# Reading a minibinder's interface with a blue copper protein

The target was a blue (type 1) copper domain-containing protein from Bdellovibrionota.

Target sequence: MNRLFVLALFSAFSVSTHAKTVNMVQAAKAFLGDITDEQASVAYDDPTIEEENKVSELKLKVGDKIKFMNRDEVSHNVSAIESKKKLFDVALQEPGAKNDREIELKQKGTFEVQCAIHPKMKIKLVVE

Starting binder, 75 residues: QTEFEKYADKFVDELKEYFDKEFFKENSEEVREIAKNLIEYQSKVTGESAKEVFEKLKNEKPPQYAKAIKKEVLQ

Predicted complex (target, then binder):
């Protein structure tokens, strides 16, 4: 009796773990995370965008990138630390798209992300 | 007086000219508290001393720090 060997061609799905880029927007009273470029562009003028997109936590992976987008009216810095371990420290970033910058995540951990000037602006970042 | 309080006072002195006089007169203690918290936090992030943090901050866009601090006071 012939067993049908379903040679499932698992053609190597290279599960390309393509690094994804997640927008992290600095808006009036919060970090807004995982929003589109279009939402980011209107976030300052539309308080419903801020309210609907505040995050307390982001989950990303090593190799993912964060795009820091300051869409507030004032400058912010942004640091991520876990105890004594620094994931990133984005120096004072002025408002506007010309000042957007990306950082690649290179360490696993659970980090507190905060502006030093505005400490109520904070989120948890889990990097797996 | 802690080192962080000392250097917060020095940083506020660097920022004074970028606040309007009425605002600073009314809010100077809150400005100082924010400056202290900023220096403390950056020291924690970088491992630098209060003095080392202050020296970097005073060479980094003081008008932008003043504007950001004013927003924190008014919120």
């Amino acid at each position: 009796m012939n067993r049908l060997f379903v040679l499932a061609l698992f053609s190597a799905f290279s599960v390309s773990t393509h690094a994804k880029t997640v927008n992290m927007v600095q808006a009036a009273k919060a970090f807004l995370g995982d929003i589109t470029d279009e939402q980011a562009s209107v976030a300052y003028d539309d308080p419903t965008i801020e309210e609907e997109n505040k995050v307390s936590e982001l989950k990303l992976k090593v190799g993912d990138k964060i795009k820091f987008m300051n869409r507030d009216e004032v400058s912010h810095n942004v640091s991520a630390i876990e105890s004594k371990k620094k994931l990133f420290d984005v120096a004072l970033q002025e408002p506007g798209a010309k000042n957007d910058r990306e950082i690649e995540l290179k360490q696993k951990g659970t980090f507190e992300v905060q502006c030093a000037i505005h400490p109520k602006m904070k989120i948890k970042l889990v990097v797996e | 007086q802690t080192e962080f309080e000392k250097y917060a006072d020095k940083f506020v002195d660097e920022l004074k000219e970028y606040f309007d006089k009425e605002f600073f007169k009314e809010n100077s203690e809150e400005v100082r508290e924010i400056a202290k918290n900023l220096i403390e936090y950056q020291s924690k992030v970088t491992g630098e001393s209060a003095k080392e943090v202050f020296e970097k901050l005073k060479n980094e866009k003081p008008p932008q720090y003043a504007k950001a601090i004013k927003k924190e006071v008014l919120q």

The site combined strands and loops. The binder's helix 2 lay across target strand residues Ser79, Ile81 and Gln114 and reached a nonpolar loop patch at Ala116 and Ile117. Its helix 4 met the target loops around Val74, Ser75 and His118.

Nothing was measured in a lab: all structures were predicted, and each effect was judged by how a model scored the interface. Every design was compared with the parent sequence, the best binder up to that point.

## Helix 4 and its flanking loops

The first design, E60I+K67F, scored far below the starting sequence. Binder Glu60 had grazed target Ala91 and Leu92 from a loop, while Lys67 on helix 4 had rested against target Val74. Both charged side chains became hydrophobic, and the binder could no longer be placed reliably, leaving no new contacts to read.

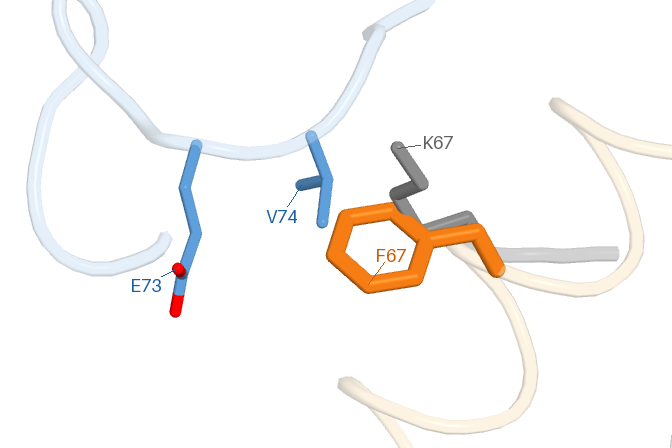
K67F near target Glu73 and Val74, with the old side chain in gray, the new one in orange and target residues in blue. Dashes in these pictures mark polar contacts in a single prediction; the text goes by what most predictions agree on, which may be fewer bonds.

K67P+A68L was predicted to diminish binding sharply, and its position on the target was uncertain. Binder Ala68 had nestled against target Val74 and Ile117, its backbone hydrogen-bonded to His118. Leucine may have been too large there, or proline may have distorted helix 4.

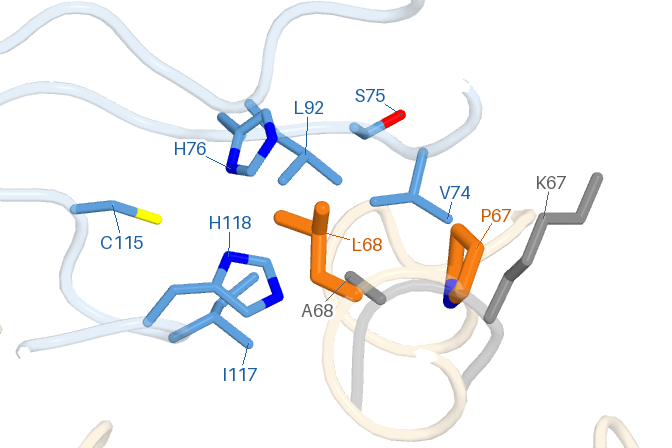
K67P+A68L laid onto the parent's pose, near target Val74, Ile117 and His118.

E60I alone also scored far below the parent sequence, with no dependable binding geometry. This mutation was therefore enough to cause a large loss without K67F. The faint contacts of binder Glu60 with target Ala91 and Leu92 did not explain why.

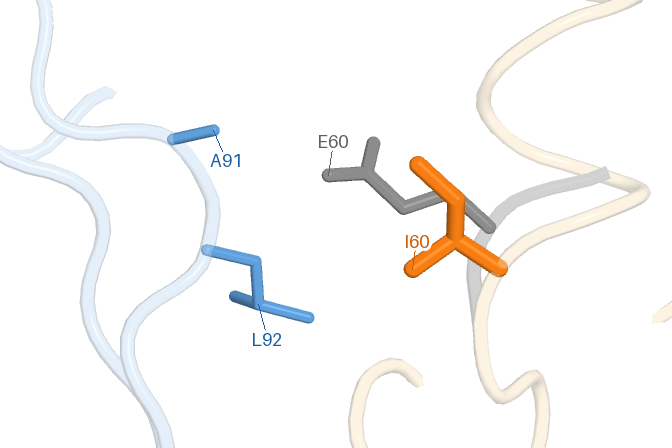
E60I beside target Ala91 and Leu92.

Q75E left predicted binding essentially unchanged. At the binder's C-terminus, glutamate settled against target Lys29, which glutamine had only brushed. Bringing opposite charges together earned no clear benefit, so the parent sequence kept Gln75.

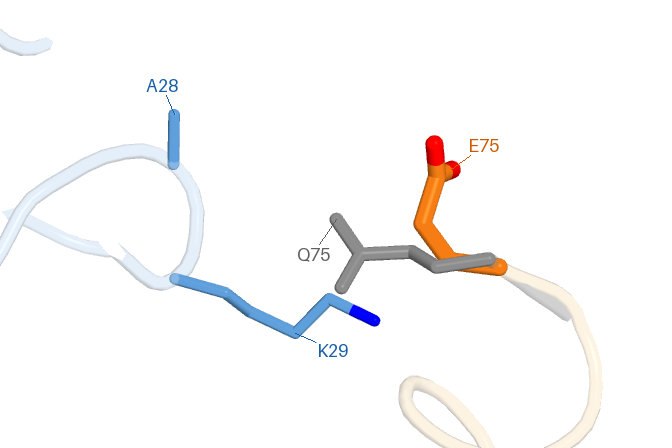
Q75E beside target Ala28 and Lys29.

## Helix 2 and the target's strands

Y41I scored below the parent sequence. Binder Tyr41 had lain against target Ser79, Gln114 and Ala116. Isoleucine kept the latter contacts but missed Ser79, and neighboring binder Gln42 lost touch with target Ala116. The shorter side chain probably covered the strands less well.

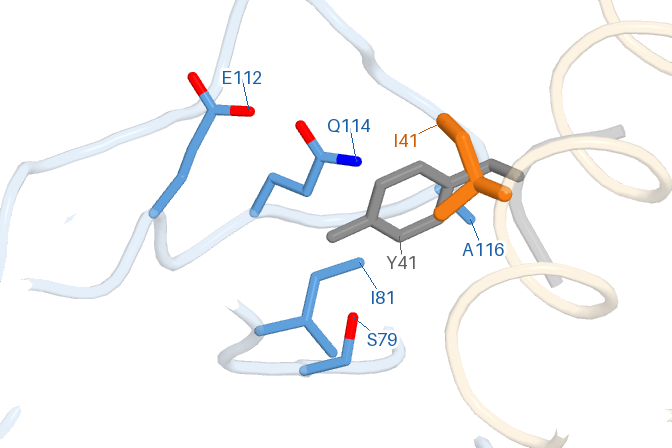
Y41I with target Ser79, Gln114 and Ala116.

With T46Y+E60F, predicted binding diminished greatly, and no trustworthy complex emerged. Thr46 on helix 2 had only skimmed target Asp89. The loss echoed the earlier hydrophobic replacement of binder Glu60, although the bulky tyrosine could also have contributed.

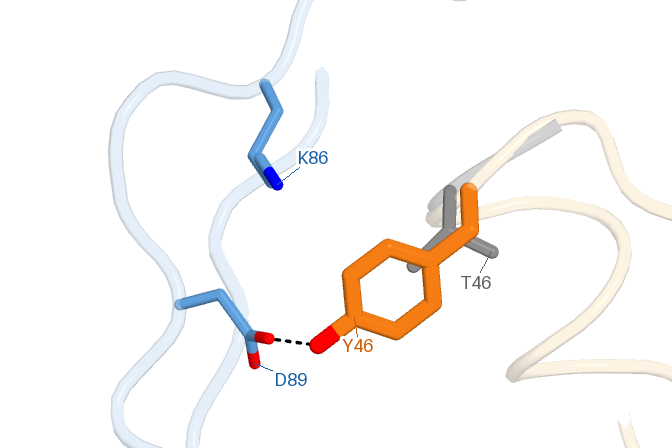
T46Y near target Lys86 and Asp89.

Y41R was predicted to boost binding greatly. Like tyrosine, arginine lay against target Gln114 and Ala116, and it also reached Ile81. It hydrogen-bonded to the target's Ser79 and Gln114 side chains and to the backbone of Ser79 and Glu112, and formed a salt bridge with Glu112. A long stem ending in a positive, hydrogen-donating group apparently suited these strands.

Elsewhere, binder Lys67 gained a hydrogen bond to the backbone of target Glu73, while binder Gln42 lost one to target Asn77. This design became the parent sequence.

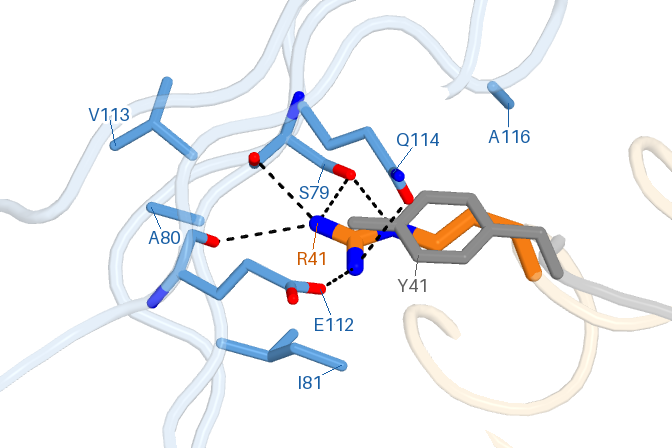
Y41R with target Ser79, Ile81, Glu112 and Gln114.

## Across both contact helices

E60D+A68S scored above the parent sequence, and both mutations were carried forward. Binder Ser68 preserved alanine's contacts with target Val74, Ile117 and His118 and added a hydrogen bond to the backbone of Ser75. Binder Asp60 kept the negative charge and remained peripheral, near target Leu92, while binder Lys61 lost its salt bridge to target Glu94. The small added hydroxyl was a plausible source of the gain, but it was never tested alone.

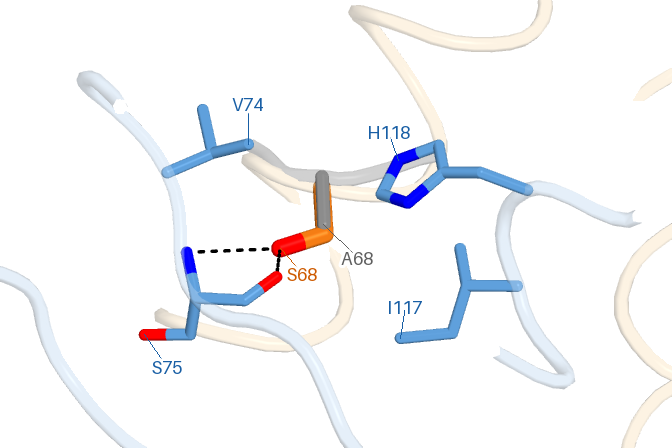
A68S with target Val74, Ser75, Ile117 and His118.

R41N+Q64R fell far below the updated parent sequence and could not be docked with confidence. Asparagine lacks the reach and charge that binder Arg41 had used to engage target Glu112. On helix 4, Gln64 had hydrogen-bonded to target Ser75 and leaned on Glu94, so either replacement could have mattered.

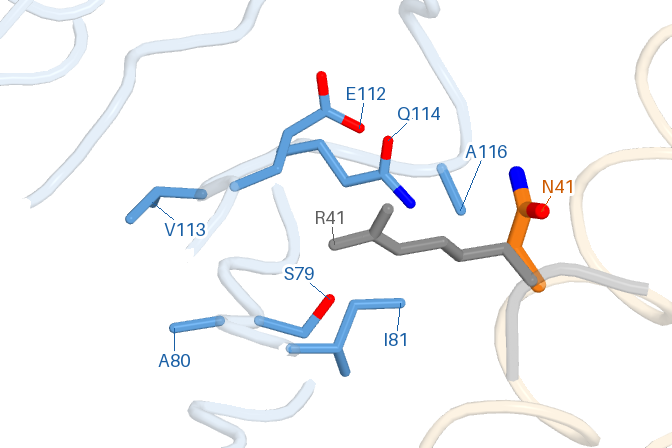
R41N with target Ser79, Glu112 and Gln114.

R41E+P63E was expected to diminish binding severely. Binder Glu41 retained a hydrogen bond to target Gln114 and contact with Ala116, but lost the links to Ser79, Ile81 and Glu112. Other helix 2 residues lost packing against target Ile81 and Ala116, despite gaining hydrogen bonds nearby. Binder position 63 made no consistent contact in either form. Repulsion from target Glu112 was a likely factor, though removing proline might have altered helix 4.

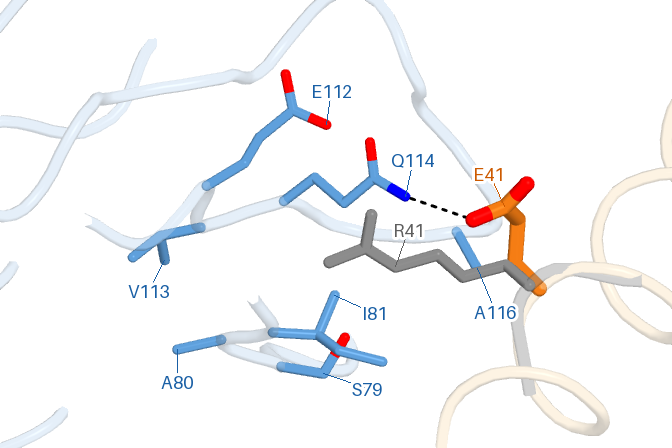
R41E with target Ile81, Glu112, Gln114 and Ala116.

L38V+V45L, both on helix 2, scored far below the parent sequence. Binder Val38 still touched target Ala116 and Ile117, as leucine had. Binder Leu45 kept valine's contacts with target Ser79, Ile81 and Lys86 but lost Asp89. Contacts even appeared elsewhere, including the salt bridge from binder Lys61 to target Glu94, so the contact changes did little to explain so large a drop.

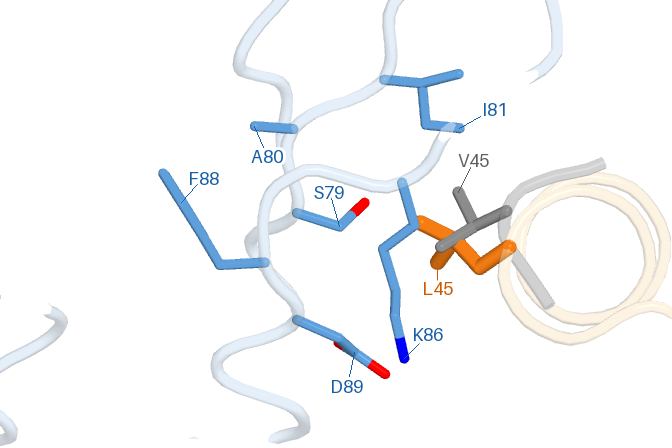
V45L with target Ser79, Ile81, Lys86 and Asp89.

For L38H+Q64R, modelled binding diminished steeply, and the binder found no well-defined position. Histidine put a polar ring where binder Leu38 had covered nonpolar target Ala116 and Ile117, while arginine again replaced the binder glutamine bonded to target Ser75. Neither effect was isolated.

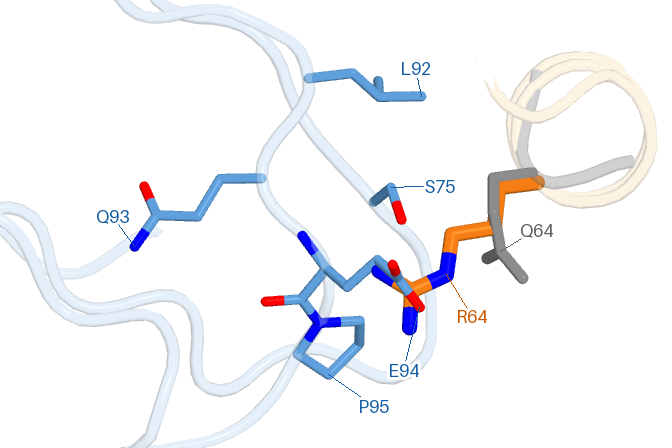
Q64R laid onto the parent's pose, near target Ser75, Leu92 and Glu94.

Q42R+S68Q landed far below the parent sequence, without a reliable complex. Binder Gln42 had been hydrogen-bonded to target Asp89, an apparently reasonable partner for arginine. Both replacements were larger, however, and glutamine may not have fitted where binder Ser68 approached the backbone of target Ser75.

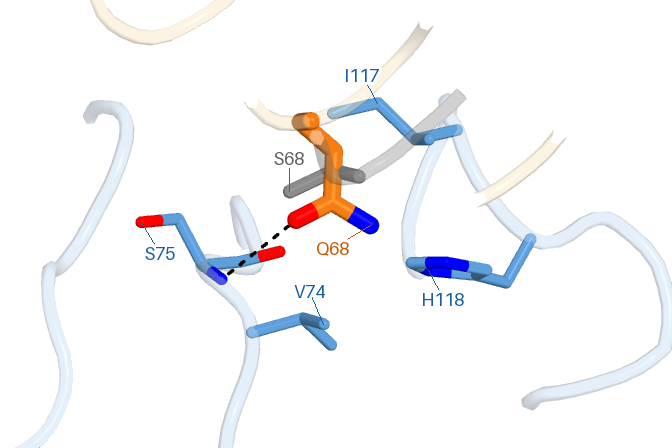
S68Q with target Val74, Ser75, Ile117 and His118.

The reversion R41Y was predicted to diminish binding greatly. Tyrosine still covered target Ile81, Gln114 and Ala116, but arginine's hydrogen bonds and salt bridge disappeared. Binder Gln42 regained its bond to target Asn77, and binder Ser68 lost contact with target Val74. This single mutation suggested that arginine's polar interactions supplied something packing alone could not.

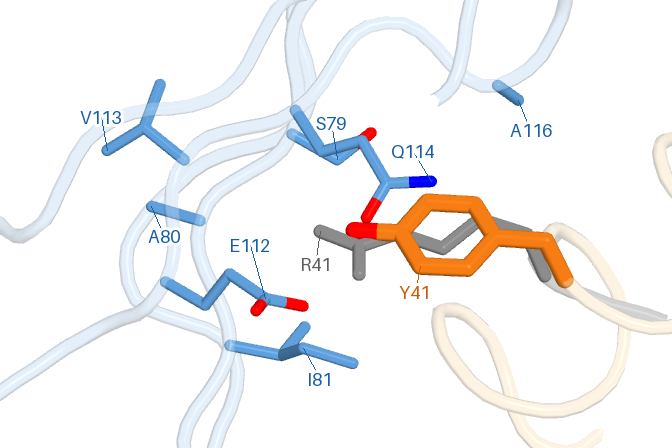
R41Y with target Ser79, Ile81, Glu112 and Gln114.

V45T+S68V scored far below the parent sequence, and the binding arrangement became uncertain. Threonine introduced a hydroxyl where binder Val45 had met target Ile81, while valine removed the hydroxyl that binder Ser68 had offered to target Ser75. Either change in polarity, or the added branching at position 68, could have been responsible.

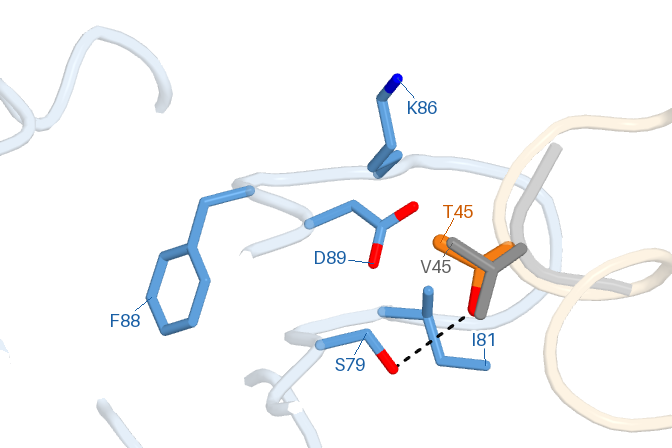
V45T with target Ser79, Ile81, Lys86 and Asp89.

## The target loop around Ile117 and His118

Predicted binding diminished sharply with L38D+I69M, which yielded no convincing placement. Aspartate put a charge where binder Leu38 had covered target Ala116 and Ile117, and burying a charge against nonpolar groups is usually costly. Binder Ile69 had only grazed target Ile117, but replacing it might have disturbed the binder's own packing.

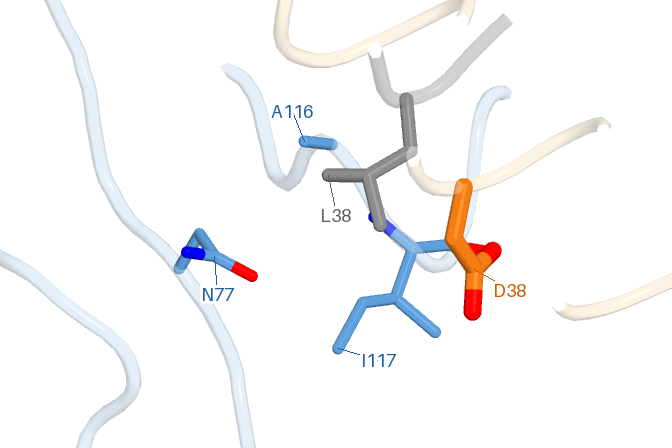
L38D near target Asn77, Ala116 and Ile117.

L38F+K71S was predicted to boost binding, and both mutations were kept. Binder Phe38 covered target Ala116 and Ile117 with a larger hydrophobic side chain. On helix 4, Lys71 had formed a salt bridge with target Asp72 and a hydrogen bond to the backbone of Ala28. Serine gave these up, stayed against target Val74, and hydrogen-bonded to His118 and, through its own backbone, to Lys29.

Binder Lys61 and Gln64 also gained polar links to target Glu94, as binder Gln42 did to target Asn77, although some packing on Glu94 and Val74 was lost. The improvement could have come from either mutation or both.

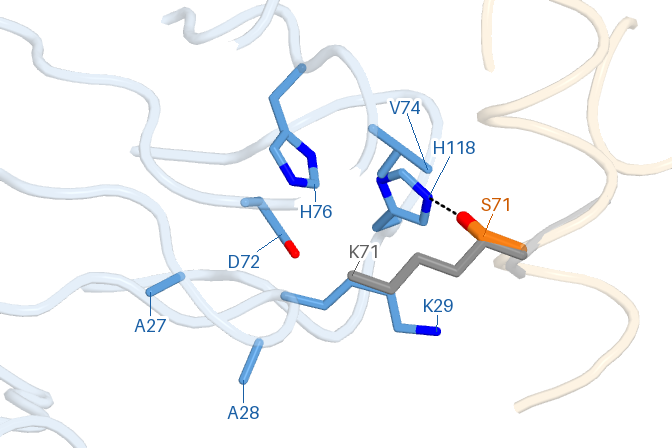
K71S with target Ala28, Lys29, Asp72, Val74 and His118.

## What the interface favors

The best design carried L38F+Y41R+E60D+A68S+K71S. It scored far above the starting binder, and its interface was predicted with confidence.

Final sequence: QTEFEKYADKFVDELKEYFDKEFFKENSEEVREIAKNFIERQSKVTGESAKEVFEKLKNDKPPQYAKSIKSEVLQ

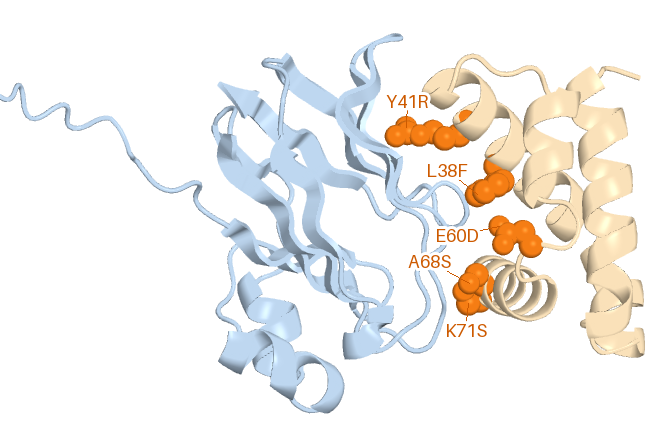
The final complex, with the target in pale blue, the binder in pale orange and side chains that differ from the start as orange spheres.

The predictions most clearly favored arginine at binder position 41, long enough to lie across the strands and able to bond with target Ser79, Glu112 and Gln114. Tyrosine was much poorer, isoleucine scored below tyrosine, and designs containing asparagine or glutamate there fared badly.

Most other preferences came from paired mutations and were less certain. On helix 2, the predictions favored a large hydrophobic residue at 38, leucine or phenylalanine, over target Ala116 and Ile117, with glutamine retained at 42 and valine at 45. On helix 4, they favored keeping Gln64, a small residue at 68, especially serine for the backbone of target Ser75, and serine at 71 beside target His118.

They argued against smaller, polar or charged replacements at binder position 38, bulky or branched side chains at 68, and hydrophobic ones at 60. That loop position did best in designs where it stayed acidic, even though it hardly met the target.